Nanobody mutations against a Leptospira soluble ligand binding domain-containing protein

Target, possibly one domain of the full protein: MQKRIYSPEEIHVKITGPVKNPGIYTMESGATGKDLIERAGGLLPHVYVSLEENSLEQLLVDGQAIDLGKR

Starting nanobody, numbered sequentially along the chain: QVQLQESGGGLVQPGGSLRLSCAASGRVSSSDLMSWFRQAPGKEREFVAVALSENGRTFYADSVQGRFTVSRDDAKNTVYLQMNSLKPEDTAVYYCAIAEKELTERSIDYWGQGTQVTVSS

Predicted complex (target, then binder):
């Protein structure tokens, strides 16, 4: 059995831009940008997102700031 | 119930510094998010800074990054905001705020009454 058998890591990430609830969120380690957008209430309905689509499937890291651009 | 009292606001010239304090009365967990928001006349209240714990990670609004430093002293139930290199656009009422897990405009559990900061020559 490994030392540090489990260490459920929480990460803290900031999301700004055209989402319903921009702010700072506590997520589990392993969460993705898509998970964060869903947690923030989703993208605003008539706003484009300038970031690449595949960046939303990447894992978040602690302290990350995700800026989805201006509304 | 928690009550928040800000202090340290005032009038300062551009390039100057101020240090804000916010003392909490009542029970505040070391895991609560202690933060600062501000509201300029005619604008929506905006996030400034948050301390996730006494020795933990901090986040800043892009407009204050590198100039402001948030810190907290859990033994005193107090959060601080050191504001350096102040600019006229920093003029606002500054609010202390506490939230449990998330810091959004809708997730704040307690707000202070605010302290005025005015940056003008």
């Amino acid at each position: 059995m490994q030392k540090r058998i489990y260490s459920p890591e929480e990460i803290h990430v900031k999301i700004t831009g055209p989402v319903k609830n921009p702010g700072i969120y506590t997520m589990e380690s392993g969460a993705t940008g898509k998970d964060l957008i869903e947690r923030a209430g989703g993208l605003l309905p008539h706003v484009y997102v300038s970031l690449e689509e595949n960046s939303l499937e990447q894992l978040l890291v602690d302290g990350q700031a995700i800026d989805l651009g201006k509304r | 119930q928690v009550q928040l009292q800000e202090s340290g606001g005032g009038l300062v010239q551009p390039g100057g510094s101020l240090r804000l304090s916010c003392a909490a009365s009542g029970r505040v967990s070391s895991s609560d998010l202690m933060s600062w928001f501000r509201q300029a006349p005619g604008k929506e209240r905006e996030f400034v800074a948050v301390a996730l714990s006494e020795n933990g990670r901090t986040f800043y609004a892009d407009s204050v990054q590198g100039r402001f430093t948030v810190s907290r002293d859990d033994a005193k139930n107090t959060v601080y905001l050191q504001m350096n290199s102040l600019k006229p656009e920093d003029t606002a009422v500054y609010y202390c705020a506490i939230a449990e897990k998330e810091l959004t405009e809708r997730s704040i559990d307690y707000w202070g009454q605010g302290t005025q900061v005015t940056v003008s020559s």

All structures and binding outcomes here come from computation, and none has been measured.

Candidate 1. The starting design is the first template, meaning the best design so far. Its CDR3 residue Thr104 rests against Tyr25 on a target strand. What does T104K do? Prediction: The mutation is expected to be harmful, and the template stays. The nanobody has no reliable modelled pose, but a long, charged lysine may fit poorly where a compact side chain met the aromatic ring.

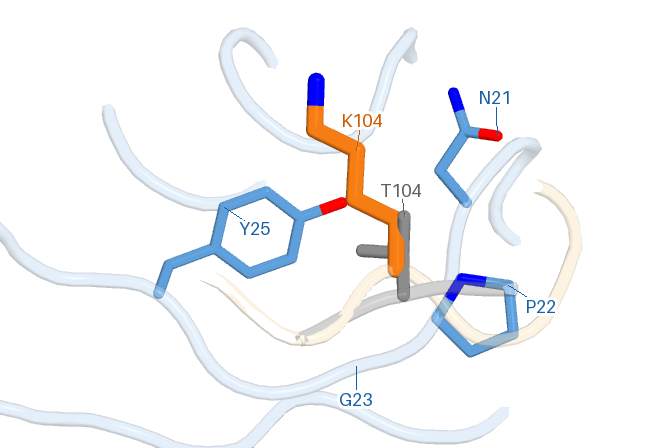
T104K near target Asn21, Pro22 and Tyr25, with the old side chain gray, the new one orange and target residues blue. The close-ups each come from a single predicted structure, whose polar contacts are dashed; the description keeps to bonds found in a majority of the models.

Candidate 2. In CDR2, Arg57 lies against the target loop at Asp62 and Gly63, forming a salt bridge with that aspartate. How does R57T fare? Prediction: It is predicted to be harmful and is dropped. The binding position becomes uncertain. Threonine is short and neutral, so losing the charge pair is a plausible cause.

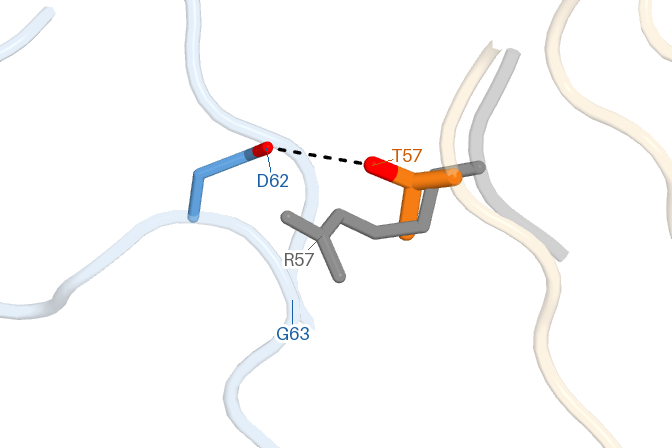
R57T beside target Asp62 and Gly63.

Candidate 3. The nanobody's Leu52 touches target His12, while its Phe59 spans target His12, Val13, Lys14, Ile24 and Gly63. Leu103 in CDR3 meets target Ile24 through both packing and a hydrogen bond between backbones. What follows from L52G, F59T and L103T together? Prediction: The set is predicted to be very harmful, leaving the template unchanged. No dependable pose emerges. Each mutation removes hydrophobic bulk from the interface, though their shares of the loss cannot be separated.

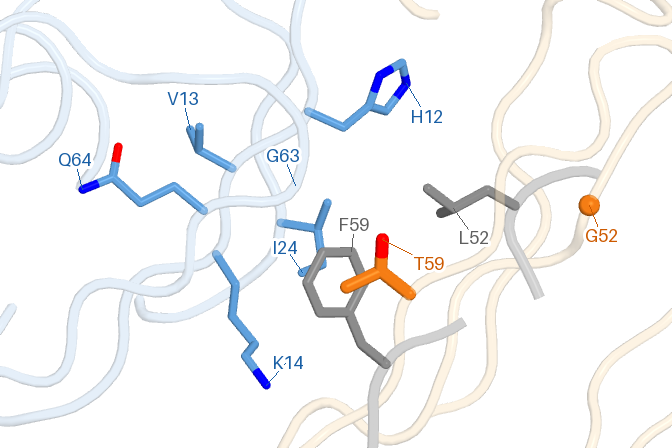
F59T and L52G with target His12, Lys14, Ile24 and neighbours.

Candidate 4. Phe59 in CDR2 covers the target's His12 to Lys14 strand along with Ile24 and Gly63. What if F59Y adds a hydroxyl to its ring? Prediction: This small addition is predicted to be very harmful, so phenylalanine stays. The complex cannot be modelled with confidence. The site may lack either room or a hydrogen-bonding partner for the hydroxyl.

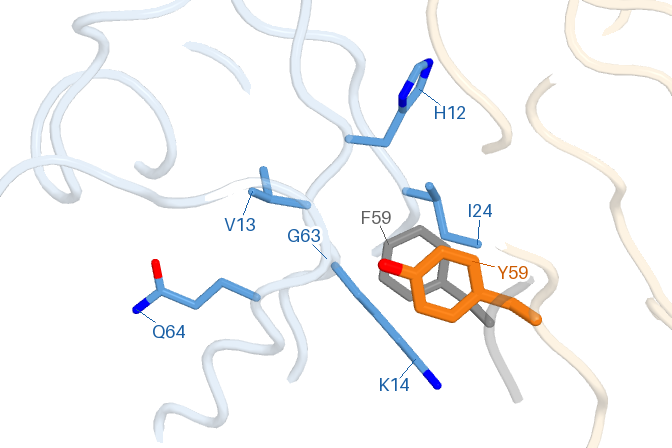
F59Y with target His12, Val13, Lys14, Ile24 and Gly63.

Candidate 5. The nanobody's Thr104 contacts target Tyr25. What comes of T104V, which trades its hydroxyl for a methyl group? Prediction: The mutation is predicted to be helpful and enters the template. Valine keeps Tyr25 and also touches the target loop at Asn21, although the nanobody's framework Asp62 loses its salt bridge to target Lys14. A similar branched shape with more nonpolar surface probably packs better here.

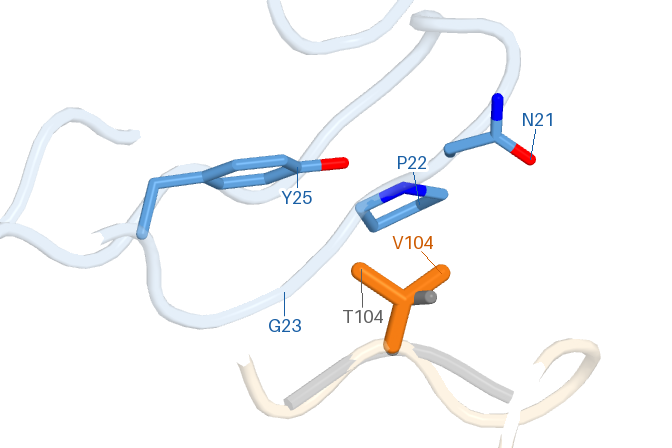
T104V near target Asn21, Pro22 and Tyr25.

Candidate 6. Lys101 in CDR3 makes a backbone hydrogen bond with target Thr26. How does K101L compare with the template? Prediction: Leucine is expected to be very harmful and is not kept. No trustworthy pose is found, and a backbone bond alone does not explain the loss. The position may need a polar side chain, or branching may disturb the loop.

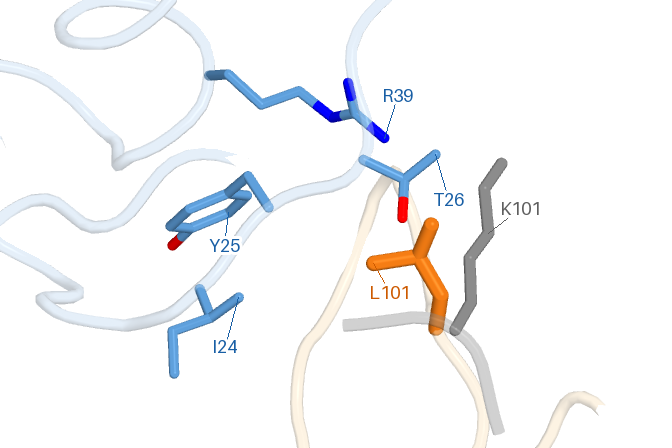
K101L laid onto the earlier design's pose, near target Tyr25, Thr26 and Arg39.

Candidate 7. Leu52 in CDR2 sits against target His12. Does its isomer, introduced by L52I, change anything? Prediction: The swap is predicted to be helpful, and Ile52 joins Val104 in the template. His12 remains its partner, so the contacts do not account for the gain. Branching closer to the backbone might improve the fit or steady the nanobody's strand.

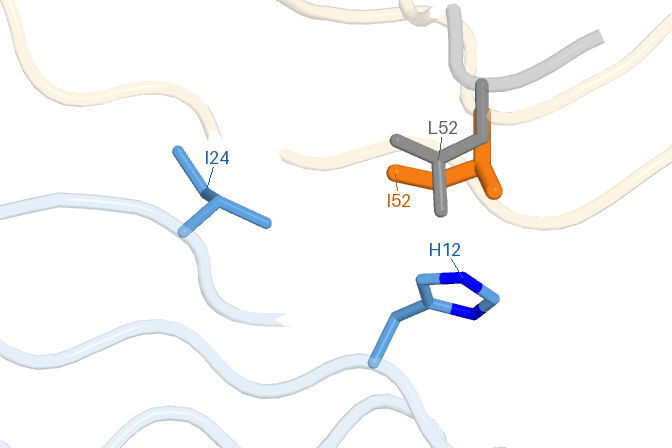
L52I beside target His12 and Ile24.

Candidate 8. Ser31 in CDR1 has no lasting contact with the target. What is the effect of S31R? Prediction: It is predicted to be harmless but brings no clear benefit, so serine stays. Arginine does form a salt bridge with target Glu10. At the edge of the interface, that attraction may only just repay the cost of displacing water and restraining a flexible side chain.

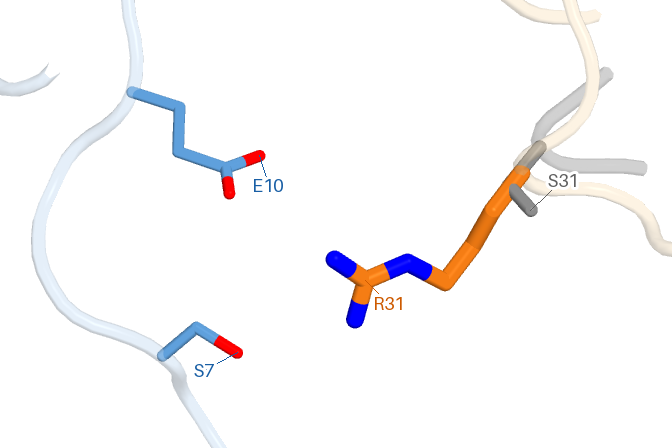
S31R near target Ser7 and Glu10.

Candidate 9. The nanobody's Arg57 pairs with target Asp62 and lies along Gly63. What happens with the hydrophobic replacement R57I? Prediction: The model finds it harmful, and arginine is retained. Isoleucine still touches both residues but cannot form the salt bridge. A new one between nanobody Lys101 and target Glu10 apparently fails to compensate. As with threonine, the missing charge seems to matter.

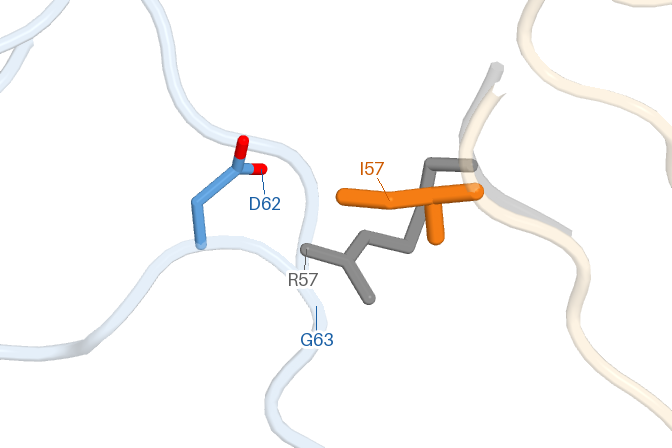
R57I beside target Asp62 and Gly63.

Candidate 10. In the template, Ile52 touches target His12, Lys101 has its backbone bond with target Thr26, and Leu103 packs and hydrogen-bonds with target Ile24. How do I52Y, K101R and L103I fare together? Prediction: The combination is predicted to be very harmful and is discarded. Its placement on the target is unresolved. Tyrosine could crowd His12, or the other mutations could distort CDR3, but no single cause is isolated.

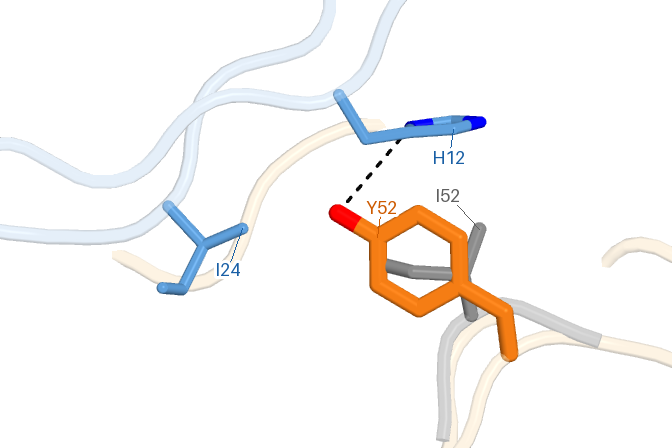
I52Y beside target His12 and Ile24.

Candidate 11. The nanobody's Lys101 meets target Thr26 through a backbone hydrogen bond. What does an imidazole ring do there, in K101H? Prediction: Histidine is expected to be harmless, with essentially no change, and the template keeps lysine. The bond to Thr26 survives. Set beside the leucine result, this suggests that polarity matters more here than a full positive charge.

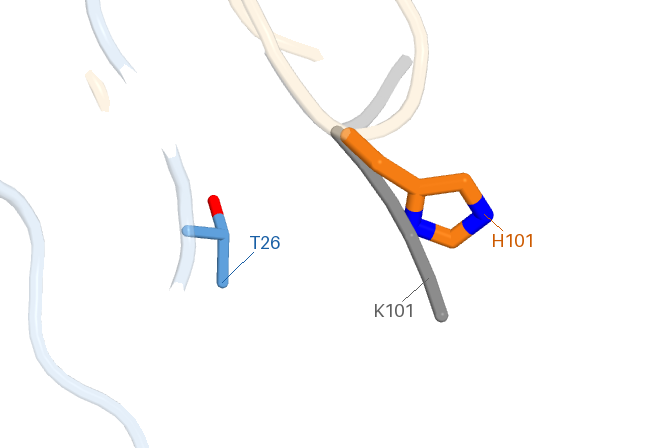
K101H beside target Thr26.

Candidate 12. The nanobody's Ser31 has no stable target partner, Ile52 contacts target His12, and Val104 contacts target Asn21 and Tyr25. What results from S31N, I52F and V104S? Prediction: Together they are predicted to be very harmful, and none is adopted. The model settles on no convincing pose. Phenylalanine may be too bulky and serine too small to pack well, though either explanation is untested on its own.

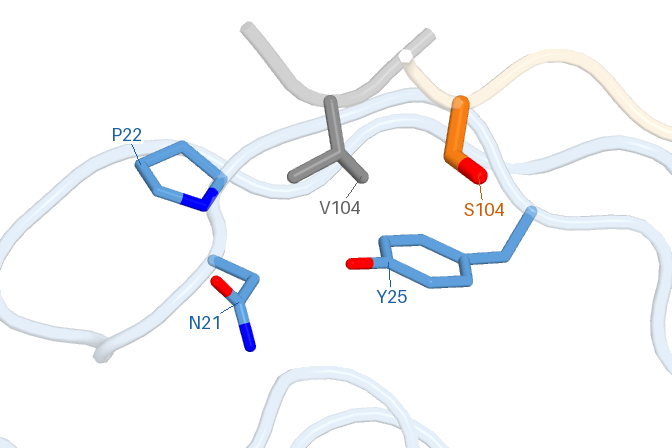
V104S near target Asn21, Pro22 and Tyr25.

Candidate 13. Leu33 in CDR1 makes no steady contact, Arg57 pairs with target Asp62, and Glu102 in CDR3 lies on target Tyr25 while pairing with Arg39 on a target helix. What do L33F, R57L and E102R do? Prediction: This candidate is predicted to be very harmful, so the template stands. Phe33 reaches His12, Leu57 keeps only Gly63, and Arg102 still touches Tyr25. Both salt bridges disappear, and Arg102 may repel Arg39. These electrostatic changes are likely causes, although the mutations cannot be judged individually.

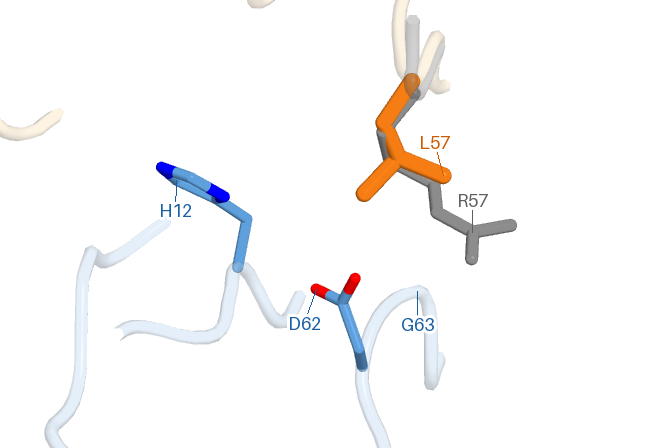
R57L near target His12, Asp62 and Gly63.

Candidate 14. Neither Leu33 in CDR1 nor Asn55 in CDR2 holds a steady target contact, while Val104 touches target Asn21 and Tyr25. What is the outcome of L33W, N55G and V104T? Prediction: The set is predicted to be helpful and forms the new template. Trp33 packs against target His12, Ile24 and Tyr25, Gly55 makes no lasting contact, and the restored Thr104 keeps only Tyr25. Nanobody Asp62 regains its salt bridge to target Lys14, while nanobody Val50 loses touch with Ile24. The broad tryptophan ring is an appealing explanation, but the gain belongs to the whole set.

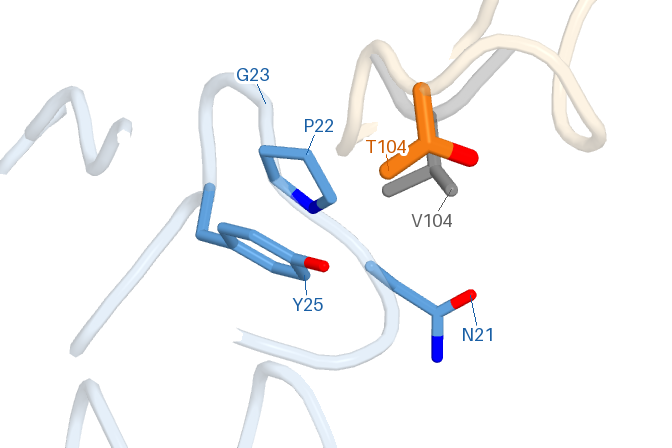
V104T near target Asn21, Pro22 and Tyr25.

Candidate 15. Arg106 in CDR3 only grazes target Asn21. How does R106K perform? Prediction: The exchange is predicted to be harmless, without a clear gain, and arginine remains. Lysine brushes Asn21 just as lightly. With the charge preserved and so little contact, there is probably little to alter.

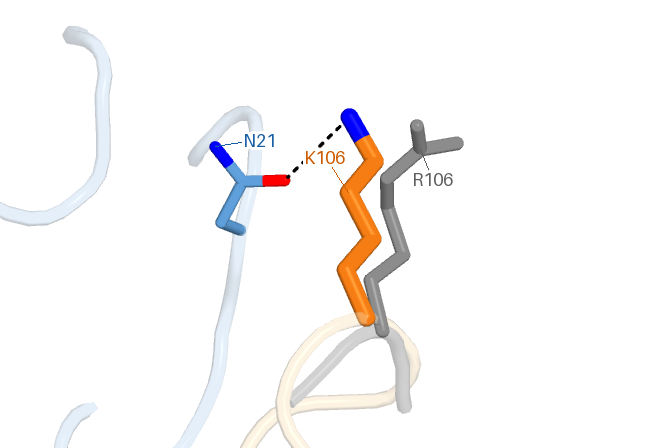
R106K beside target Asn21.

Candidate 16. The nanobody's Phe59 lies across target His12, Val13, Lys14, Ile24 and Gly63. What happens when F59L makes it aliphatic? Prediction: The mutation is expected to be very harmful and is left out. The binding geometry becomes unreliable. Given the tyrosine result too, this site seems to need a flat, wholly nonpolar ring of just the right size.

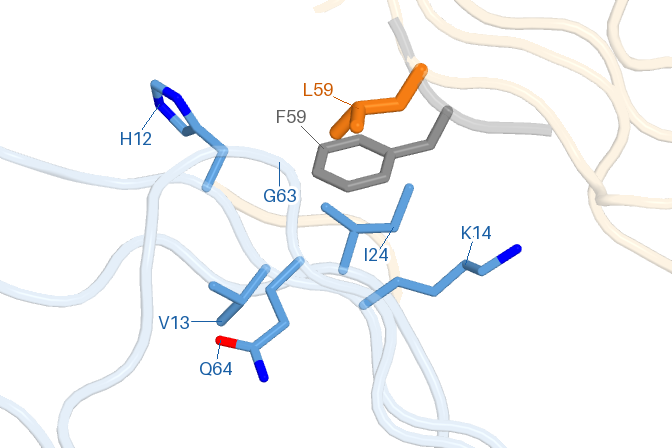
F59L with target His12, Val13, Lys14, Ile24 and Gly63.

Candidate 17. Arg57 of the nanobody contacts target Gly63 and forms its salt bridge with target Asp62. What does R57Y bring? Prediction: Tyrosine is predicted to be very harmful, so the template is unchanged. No well-defined pose results. Like the other replacements here, it lacks the positive charge, and its rigid ring may also fit the loop badly.

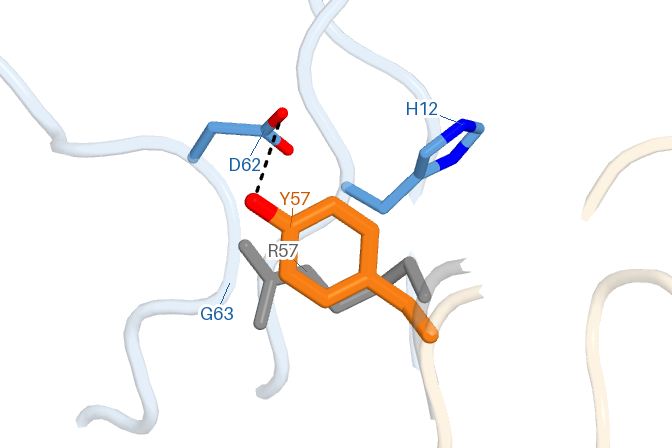
R57Y near target His12, Asp62 and Gly63.

Candidate 18. Leu103 in CDR3 packs against target Ile24, and their backbones share a hydrogen bond. What is the effect of the larger side chain in L103F? Prediction: The model rates it very harmful, and leucine stays. Phenylalanine keeps both interactions with Ile24, but others vanish: nanobody Trp33 leaves target Tyr25, nanobody Asp62 loses target Lys14, and Lys101 loses a backbone-to-backbone bond with target Thr26. The extra bulk probably shifts the surrounding interface.

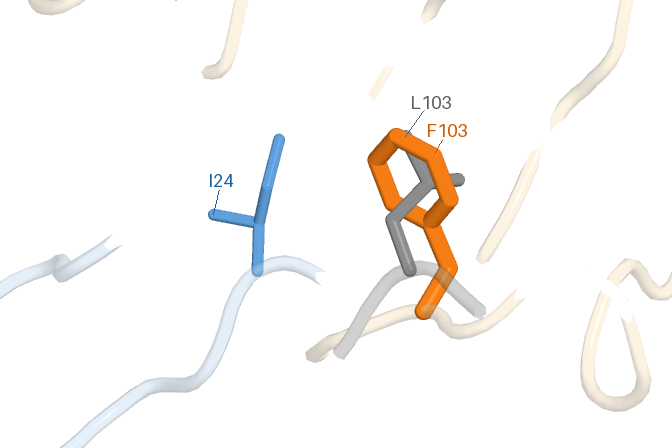
L103F beside target Ile24.

Candidate 19. The nanobody's Trp33 covers target His12, Ile24 and Tyr25, Phe59 spans the patch around target Val13, and Arg106 skims target Asn21. How do W33Q, F59V and R106S fare? Prediction: They are jointly predicted to be very harmful and are not carried forward. The nanobody cannot be placed reliably. Removing both aromatic rings plausibly strips away much of the packing, though each mutation's contribution is unknown.

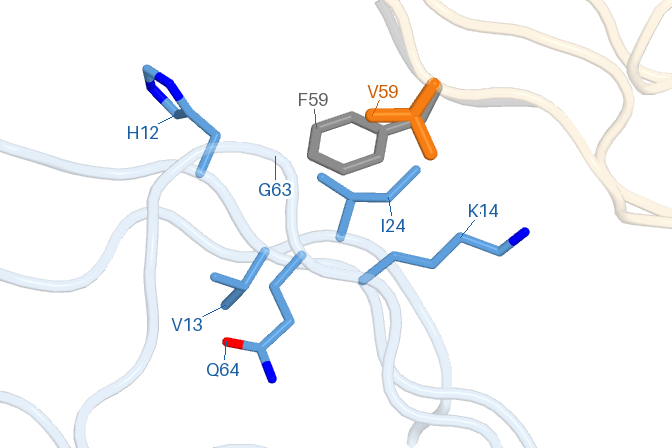
F59V laid onto the earlier design's pose, with target His12, Lys14, Ile24 and neighbours.

The best design overall is candidate 14, which differs from the start by L33W, L52I and N55G. It is predicted to bind far better than the starting nanobody, with moderate confidence in the modelled interface.

Final nanobody: QVQLQESGGGLVQPGGSLRLSCAASGRVSSSDWMSWFRQAPGKEREFVAVAISEGGRTFYADSVQGRFTVSRDDAKNTVYLQMNSLKPEDTAVYYCAIAEKELTERSIDYWGQGTQVTVSS

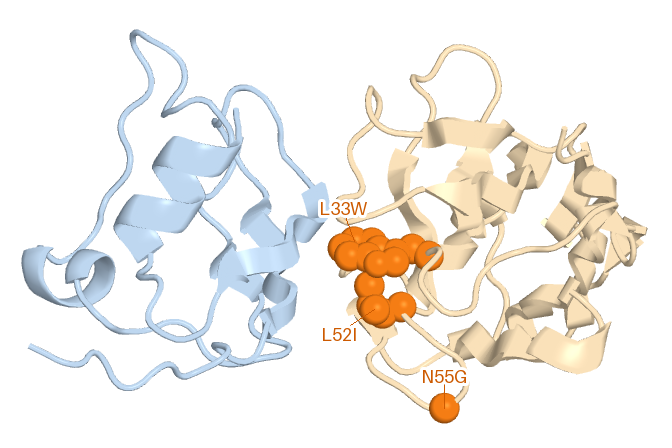
The final complex, with the target pale blue, the nanobody pale orange and side chains that differ from the start as orange spheres.

The predictions favor a binder that covers the target strands bearing His12 to Lys14 and Ile24 to Thr26 with closely fitted nonpolar side chains. On the nanobody, that means phenylalanine at 59, leucine at 103 and isoleucine at 52, with framework Phe47 also against target Ile24. Tryptophan at 33 extends this surface, though it was tested only alongside other mutations. Position 104 suits a compact branched residue against target Tyr25: valine wins the direct comparison, while threonine appears in the best design.

Around this core, the predictions favor nanobody Arg57 opposite target Asp62 and a polar residue, lysine or histidine, at 101. The best model also retains salt bridges from nanobody Glu102 to target Arg39 and from nanobody Asp62 to target Lys14, plus backbone hydrogen bonds linking nanobody Tyr60, Lys101 and Leu103 to target Lys14, Thr26 and Ile24, respectively.

The changes to avoid, by these predictions, are replacing Phe59 even with close relatives, removing the charge at 57, and placing leucine at 101, phenylalanine at 103 or lysine at 104. The single mutations tried at the peripheral positions 31 and 106 offer no clear predicted gain.